Student: What chemical problem does this site pose for a nanobody?

Tutor: It mixes greasy side chains, exposed backbone and charges of both signs across strands and loops. A binder has to cover the nonpolar parts while satisfying the polar groups beside them. The target is UPF0235 protein GQ61_02030 from Candidatus Nucleicultrix amoebiphila. Every structure and binding verdict here comes from computation, and none from experiment.

Student: The target sequence is: MKTTKGYKLFIRLTPRSSKDKMGEIIMDREQSYIKIYVRALPEDNKANQALISFLSKTLKVPKSNIDIITGHTSRFKVLEIQGEIKNNLALFNR

The starting nanobody is: QVQLQESGGGLVQPGGSLRLSCAASGTDEPILLLGWYRQAPGKERELVASIFEGHITAYAESVEGRFTISRDNVKNTLYLQMNSLKPEDTAMYYCRDESYESWGQGTQVTVSS

Computed backbone of the complex, before any changes:
């Protein structure tokens, strides 16, 4: 076991967008996801890499601390992030 | 580890209002995506409102326009303002931290004449 400080982020990824950005919330009956737009092509590997890069920059954590644990080939993804982002919460309010 | 405590439930007449609170405590854990869920007797638990980072919000269609989710970042408190309450809003209401998949204990809301 590597660390106990991992936390999850529920993402709905939209590739081929005009810019990388945080979007709106998508809800189903049991779970909400935050939409993230990336410019990268819709191929899962390219879009996934762009998602990780965007989050690394936004949350100020190394890319190696961000893992897609569910949904590698789906637009609906669960990421596990290691590290603290409490100091970076204001970045999402810009 | 985030600990969550709901309050503000009670008995109210149709058309009335309640404000639920969810106090978050614990260590320096992140609080990014939060939600209010409800479960009526004999029904599955459902998500009614969600907030990301304190300002991006979404609502179930059944409560949109009547409920407002908000967060006080200074007090680390999540709120659900419930207006124009209907008998079908009767349920146990729970707050949840999606990042740690943590639940509060619940607070009962009963809308009855």
């Amino acid at each position: 076991m590597k660390t106990t400080k991992g936390y999850k982020l529920f993402i709905r990824l939209t590739p081929r967008s005009s810019k990388d950005k945080m979007g709106e919330i998508i809800m189903d009956r049991e779970q909400s996801y935050i939409k993230i737009y990336v410019r990268a092509l819709p191929e899962d590997n390219k879009a996934n890499q762009a998602l990780i890069s965007f989050l690394s920059k936004t949350l100020k954590v190394p890319k190696s601390n961000i893992d897609i644990i569910t949904g590698h080939t789906s637009r609906f993804k669960v990421l596990e992030i290691q590290g603290e982002i409490k100091n970076n919460l204001a970045l999402f309010n810009r | 580890q985030v600990q969550l405590q709901e309050s503000g439930g009670g008995l109210v007449q149709p058309g009335g209002s309640l404000r639920l609170s969810c106090a978050a405590s614990g260590t320096d854990e992140p609080i990014l995506l939060l939600g209010w869920y409800r479960q009526a007797p004999g029904k599955e638990r459902e998500l009614v409102a969600s907030i990301f980072e304190g300002h991006i919000t979404a609502y179930a269609e059944s409560v949109e326009g009547r409920f407002t989710i908000s967060r006080d970042n200074v007090k680390n408190t999540l709120y659900l303002q419930m207006n124009s309450l209907k008998p079908e809003d009767t349920a146990m209401y729970y707050c949840r931290d999606e990042s740690y998949e943590s639940w509060g204990q619940g607070t009962q809301v009963t809308v009855s004449s």

Numbering runs sequentially along each chain, with no antibody scheme. How do they meet?

Tutor: The binder's CDR2 covers target I25, M27 and I34, CDR3 runs along target K8, and CDR1 reaches target I85. Each step makes a replacement in the binder and compares it with the template, the best design so far.

Student: What about H55V? This CDR2 histidine has no consistent contact with the target.

Tutor: It scores below the template. Valine finds no steady partner either. Binder R96 gains a hydrogen bond to target Q31, while binder I56 loses target I34. These indirect shifts don't clearly explain the result.

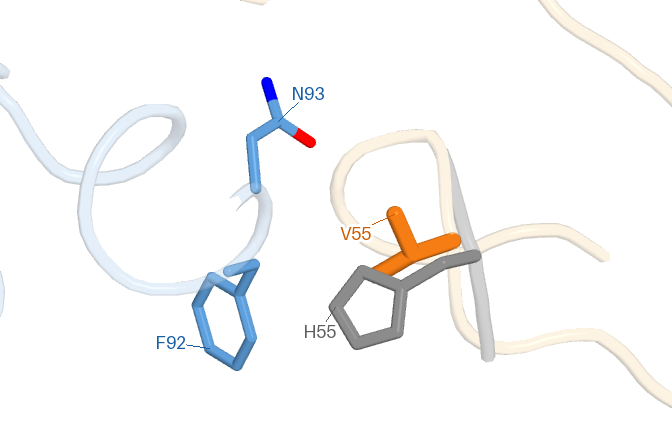
H55V near target F92 and N93, with the old side chain gray, the new one orange and target residues blue. Dashes in these pictures mark polar contacts in a single prediction; the text goes by what most predictions agree on, which may be fewer bonds.

Student: In CDR3, Y100 rests against target Y7. How does Y100Q fare?

Tutor: Predicted affinity is lower. Glutamine still touches Y7, but binder E98 loses its contact with target F10 and its hydrogen bond to target Q31. The tyrosine may help position the surrounding loop.

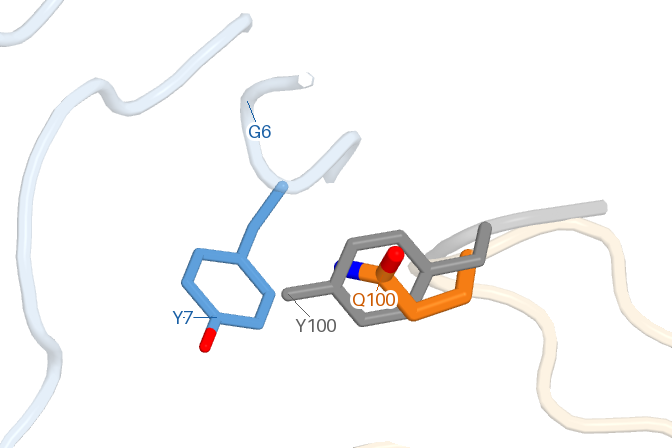
Y100Q with target G6 and Y7.

Student: Next door, S99 hydrogen-bonds to the backbone of target K8, partly through its own backbone. What does S99Q do?

Tutor: It is predicted to stabilize the complex and becomes the template. Glutamine keeps those bonds and also lies against target Y7, L9 and I85. Binder E29 gains a hydrogen bond to the I85 backbone, although a few nonpolar contacts elsewhere disappear. The longer side chain probably fills space that serine leaves empty while preserving the strand pairing.

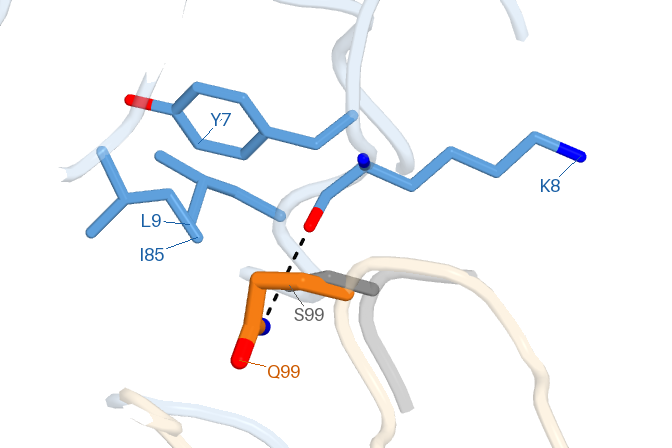
S99Q with target Y7, K8, L9 and I85.

Student: In this template, L32 of CDR1 touches target L89. And L32I?

Tutor: That is expected to hurt. Isoleucine contacts target I85 and F92 instead, and binder E29 stops leaning on I85. Branching closer to the backbone may change how CDR1 settles, even though both residues are equally greasy.

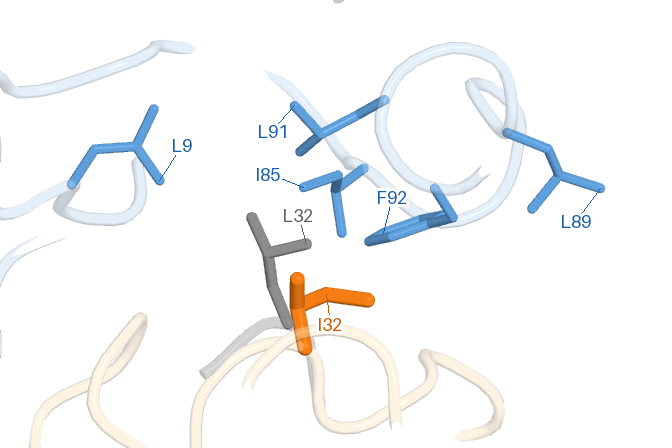
L32I with target I85, L89 and F92.

Student: Binder Y100 now sits against both Y7 and I85 of the target. What happens with Y100F?

Tutor: It scores far below the template. Phenylalanine keeps both partners, so the contacts don't explain the drop. The missing hydroxyl presumably matters, perhaps by giving the ring a polar edge toward water, but no specific hydrogen bond accounts for it.

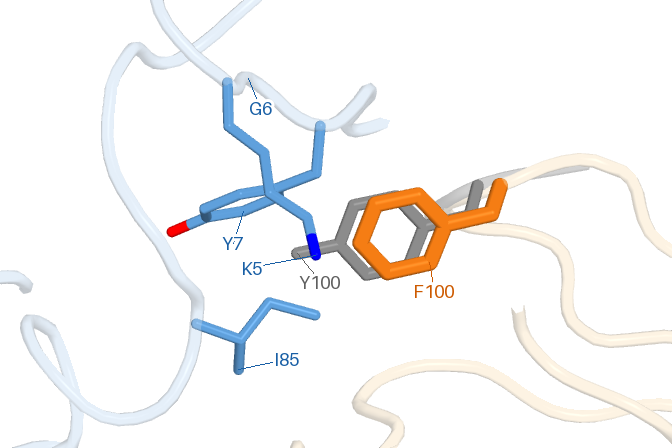
Y100F with target K5, G6, Y7 and I85.

Student: E98 in CDR3 hydrogen-bonds to target Q31. What comes of E98R?

Tutor: It is predicted to destabilize the complex severely, and no reliable binding arrangement emerges. Arginine reverses the charge and adds length. A positive group may be unwelcome so near binder R96 and target K8.

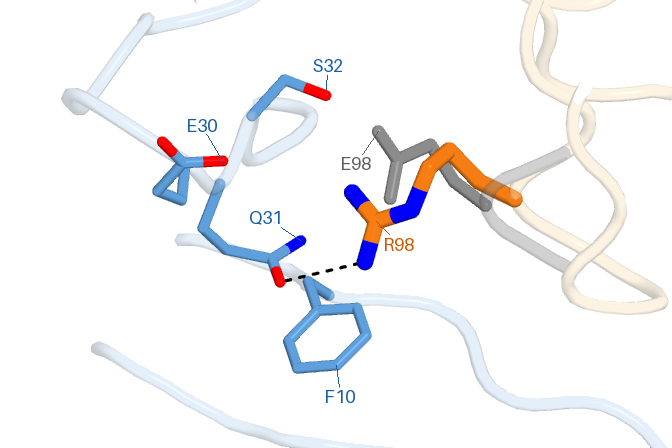
E98R with target F10, E30, Q31 and S32.

Student: F52 in CDR2 covers target M22, I25 and I34. How about F52I?

Tutor: Predicted affinity is much lower, and the nanobody's placement becomes uncertain. A broad ring can span those three nonpolar side chains, whereas the smaller, branched isoleucine probably cannot.

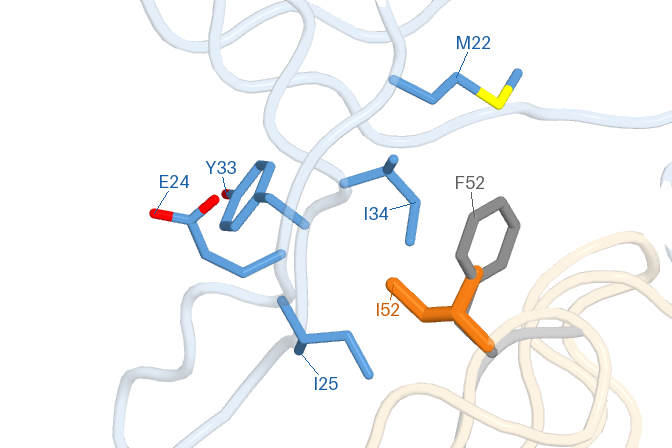
F52I, with the variant laid onto the earlier design's pose, beside target M22, I25 and I34.

Student: Binder E29 touches target E84 and I85 and bonds to the I85 backbone, with its charge close to that of E84. What does E29D give?

Tutor: The score is essentially unchanged, and the template stays. Aspartate still touches I85 and bonds to the backbone of target K86 instead, no longer crowding E84. Binder S50 loses target M27. In this setting the gains and losses seem to cancel.

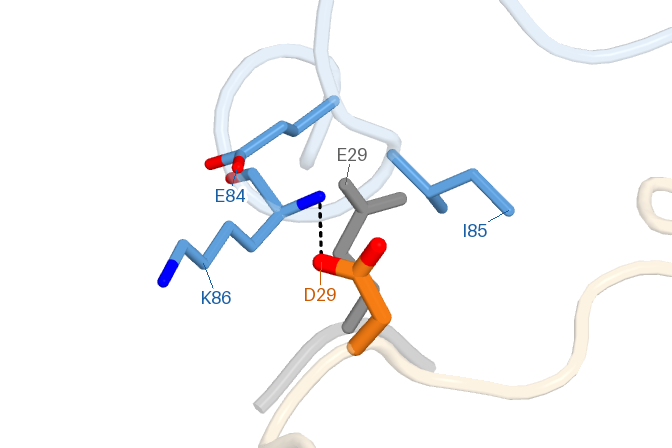
E29D with target E84, I85 and K86.

Student: Back at binder E98 and its bond to target Q31, what about E98Q?

Tutor: It is expected to hurt badly. Glutamine keeps that bond and adds another to the backbone of target S32. However, binder E29 lets go of target I85, and binder Q99 loses one bond to the K8 backbone. Since the shape is almost the same, the negative charge probably helps organize these loops, perhaps through nearby binder R96.

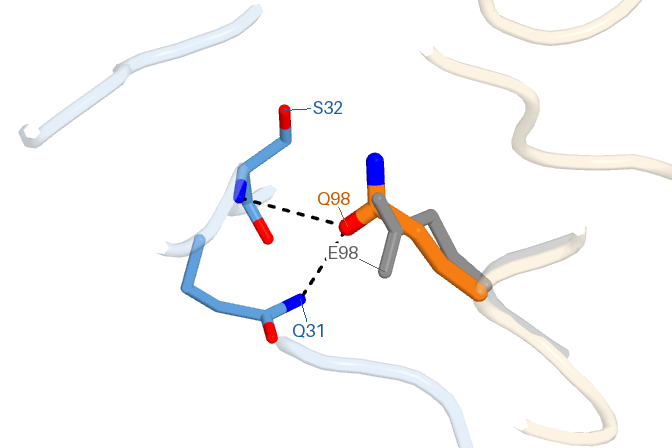
E98Q with target Q31 and S32.

Student: And Y100G, where the binder's tyrosine meets target Y7 and I85?

Tutor: This scores far below the template, with no dependable model of the complex. Glycine removes the contact surface and probably loosens CDR3. Neither an amide, a bare ring nor an absent side chain has matched tyrosine.

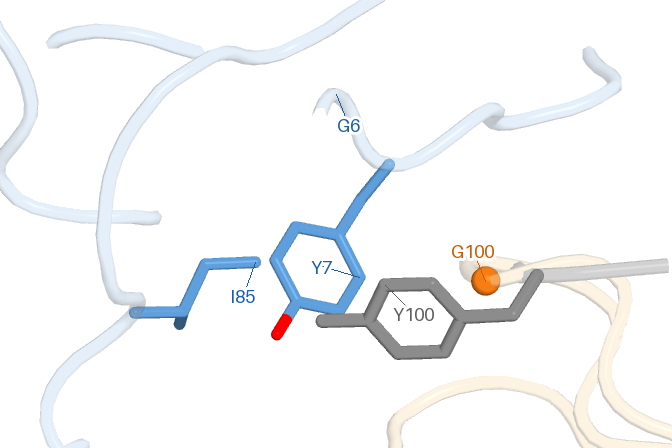
Y100G with target G6, Y7 and I85.

Student: Binder Q99 pairs with the backbone of target K8 and touches Y7, L9 and I85. What is the effect of Q99V?

Tutor: Predicted affinity is far lower, and the binder has no well-defined position. Valine generally suits strands, but it is short, branched and lacks a polar tip. Serine and glutamine are both unbranched at the beta carbon and can hydrogen-bond, so this spot may need those traits, with glutamine's reach as a bonus.

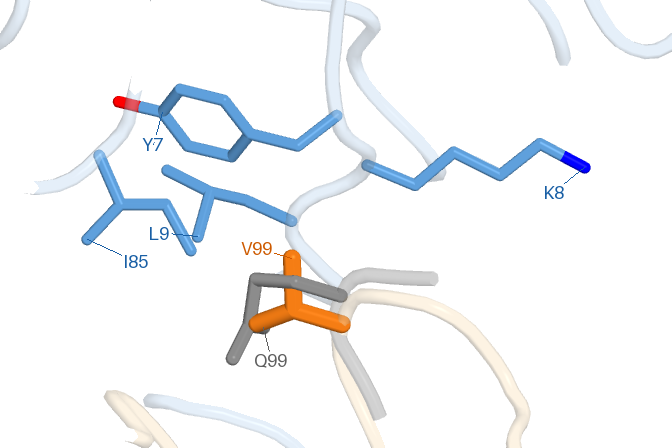
Q99V with target Y7, K8, L9 and I85.

Student: Y59, at the end of CDR2, only grazes target M27. How does Y59R turn out?

Tutor: It is predicted to destabilize the complex greatly, leaving no trustworthy arrangement. Such a slight contact can't explain that. The tyrosine may support the nanobody's own structure beside binder A58, which contacts target I25 and M27.

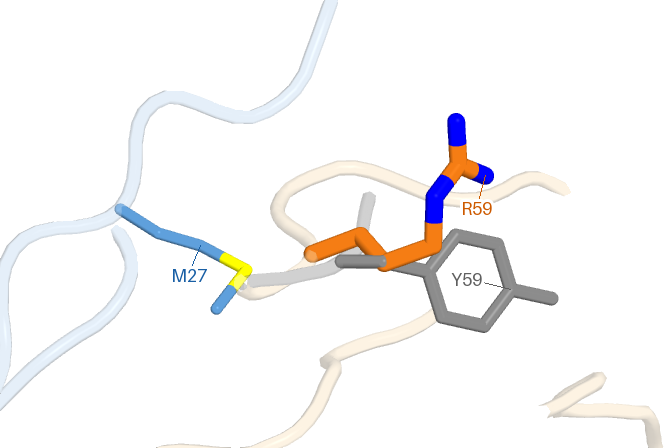
Y59R, with the variant laid onto the earlier design's pose, beside target M27.

Student: Binder D28 in CDR1 lies against target K86 and forms a salt bridge with it. What about D28R?

Tutor: Predicted affinity is higher, so this becomes the template, carrying S99Q along. The salt bridge is gone, and arginine merely brushes target N87. Meanwhile binder P30 gains contact with N87, and binder L32 returns to target I85. The benefit probably comes from how the loop settles, since an exposed salt bridge can be worth little in water.

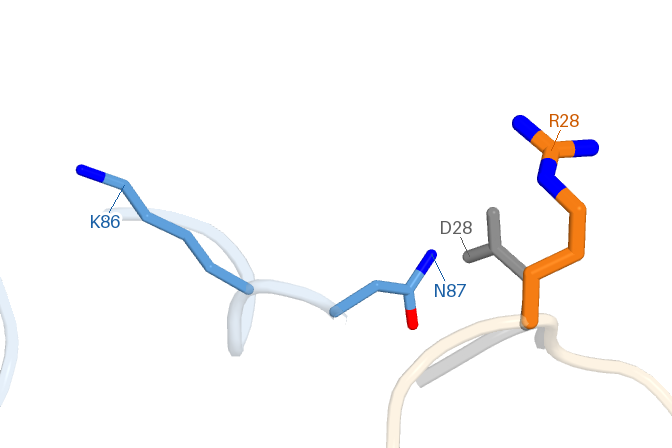
D28R with target K86 and N87.

Student: Binder E29 now has a salt bridge to target K5, along with its E84 and I85 contacts and its bond to the I85 backbone. What does E29N do?

Tutor: It scores well below the template, a large drop. Asparagine gives up all of these and touches target Y7 instead. Binder P30 loses target K86 and N87, and binder L32 loses I85. The shorter, neutral side chain seems unable to hold CDR1 against this target loop.

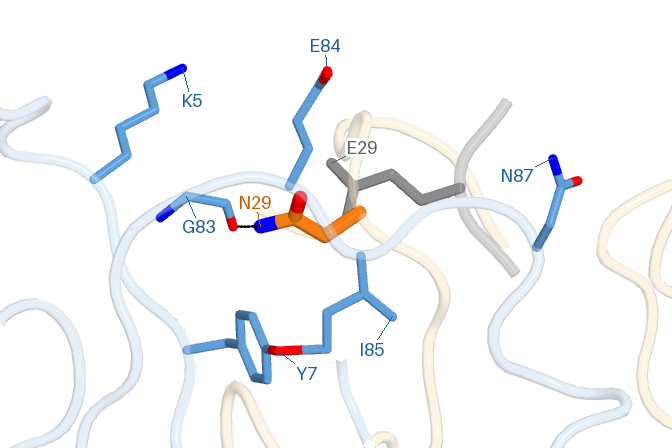
E29N with target K5, Y7, E84, I85 and N87.

Student: I56 in CDR2 rests on target I25. And I56V?

Tutor: Predicted affinity is about level, so isoleucine stays. Valine keeps I25 and also touches target E24. The extra carbon of isoleucine appears dispensable.

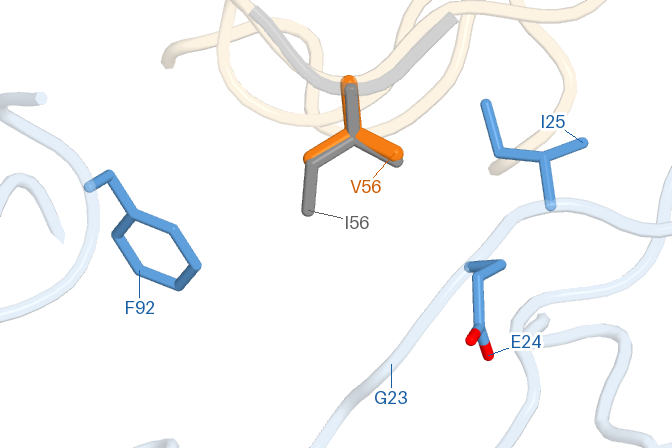
I56V with target E24 and I25.

Student: G54, also in CDR2, has no lasting target contact. How does G54N fare?

Tutor: It is expected to hurt a great deal. The nanobody takes a different pose, with asparagine bonding to the backbone of target T58, outside the original site. Glycine may permit a turn that positions binder F52, and even asparagine, often at home in turns, may not reproduce it.

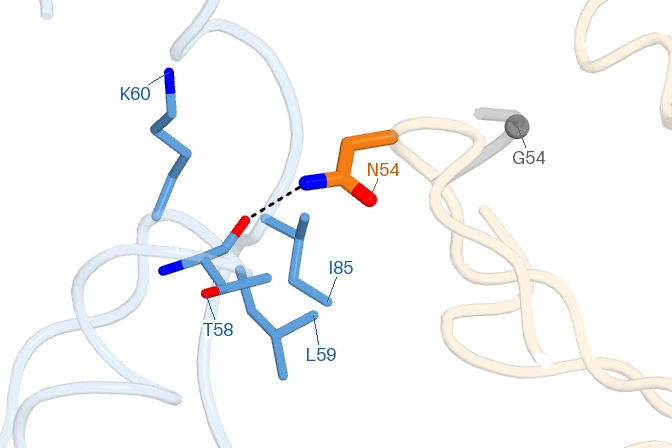
G54N, with the old binder laid onto the new pose, near target T58, L59, K60 and I85.

Student: Binder E98 still bonds to target Q31. What happens with E98N?

Tutor: Predicted affinity is much lower, and the pose shifts. Asparagine bonds to the backbone of target K8 and touches target F10, while binder E29 loses target K5 and E84. Arginine, glutamine and asparagine all remove the negative charge and all score poorly, which suggests the charge matters.

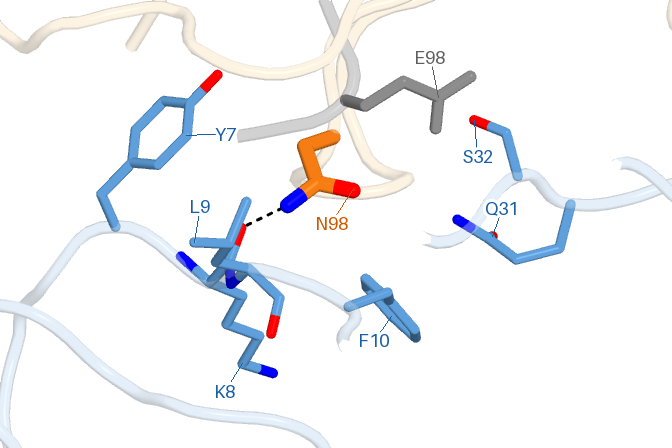
E98N with target K8, F10, Q31 and S32.

Student: What about E29D on this template, where the glutamate bridges to target K5 and holds I85 beside E84?

Tutor: Here it is predicted to destabilize the complex strongly. Aspartate loses K5 and I85 but remains near the like charge of E84, and binder Q99 loses one bond to the K8 backbone. The same replacement was neutral beside binder D28. With R28, the loop apparently depends on glutamate's reach, which also fits the asparagine result.

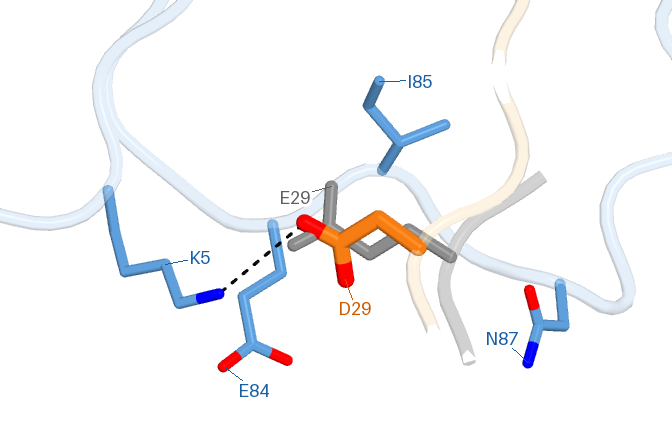
E29D with target K5, E84, I85 and N87.

Student: Which design comes out best overall?

Tutor: D28R+S99Q, whose predicted interface is confident and scores above the start: QVQLQESGGGLVQPGGSLRLSCAASGTREPILLLGWYRQAPGKERELVASIFEGHITAYAESVEGRFTISRDNVKNTLYLQMNSLKPEDTAMYYCRDEQYESWGQGTQVTVSS

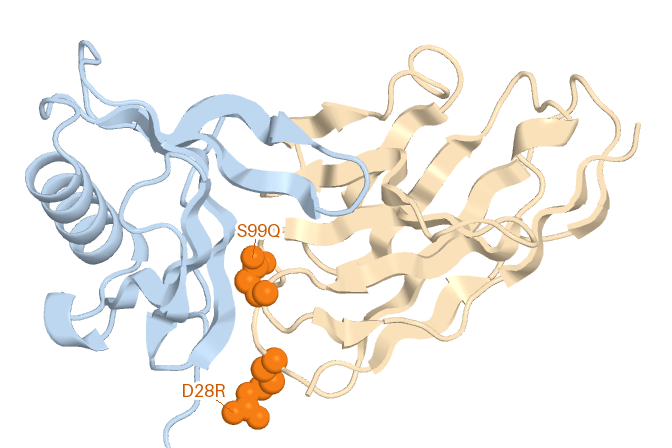
The whole final complex, with the target pale blue, the binder pale orange and the side chains that differ from the start as orange spheres.

Student: So what does this target want from a binder?

Tutor: The predictions favor a broad aromatic ring at binder position 52 over target M22, I25, I34 and F92. Binder L33, L47 and A58 add nonpolar cover around it, though none is varied here, and position 56 accepts isoleucine or valine.

In CDR3, they favor backbone pairing with target K8, a long, polar glutamine at 99 reaching target Y7, L9 and I85, and tyrosine with its hydroxyl at 100. Glutamate is preferred at 98 near target Q31, and binder E101 supplies a salt bridge to K8. In CDR1, they favor arginine over aspartate at 28, paired with glutamate at 29 to reach target K5 and the I85 backbone, and leucine over isoleucine at 32.

They argue against removing the charge at 98, shortening 29 beside R28, putting valine at 99 or trimming the aromatics at 52 and 100. They also favor keeping binder G54, H55 and Y59, since a residue with little target contact may still support those that carry the interface.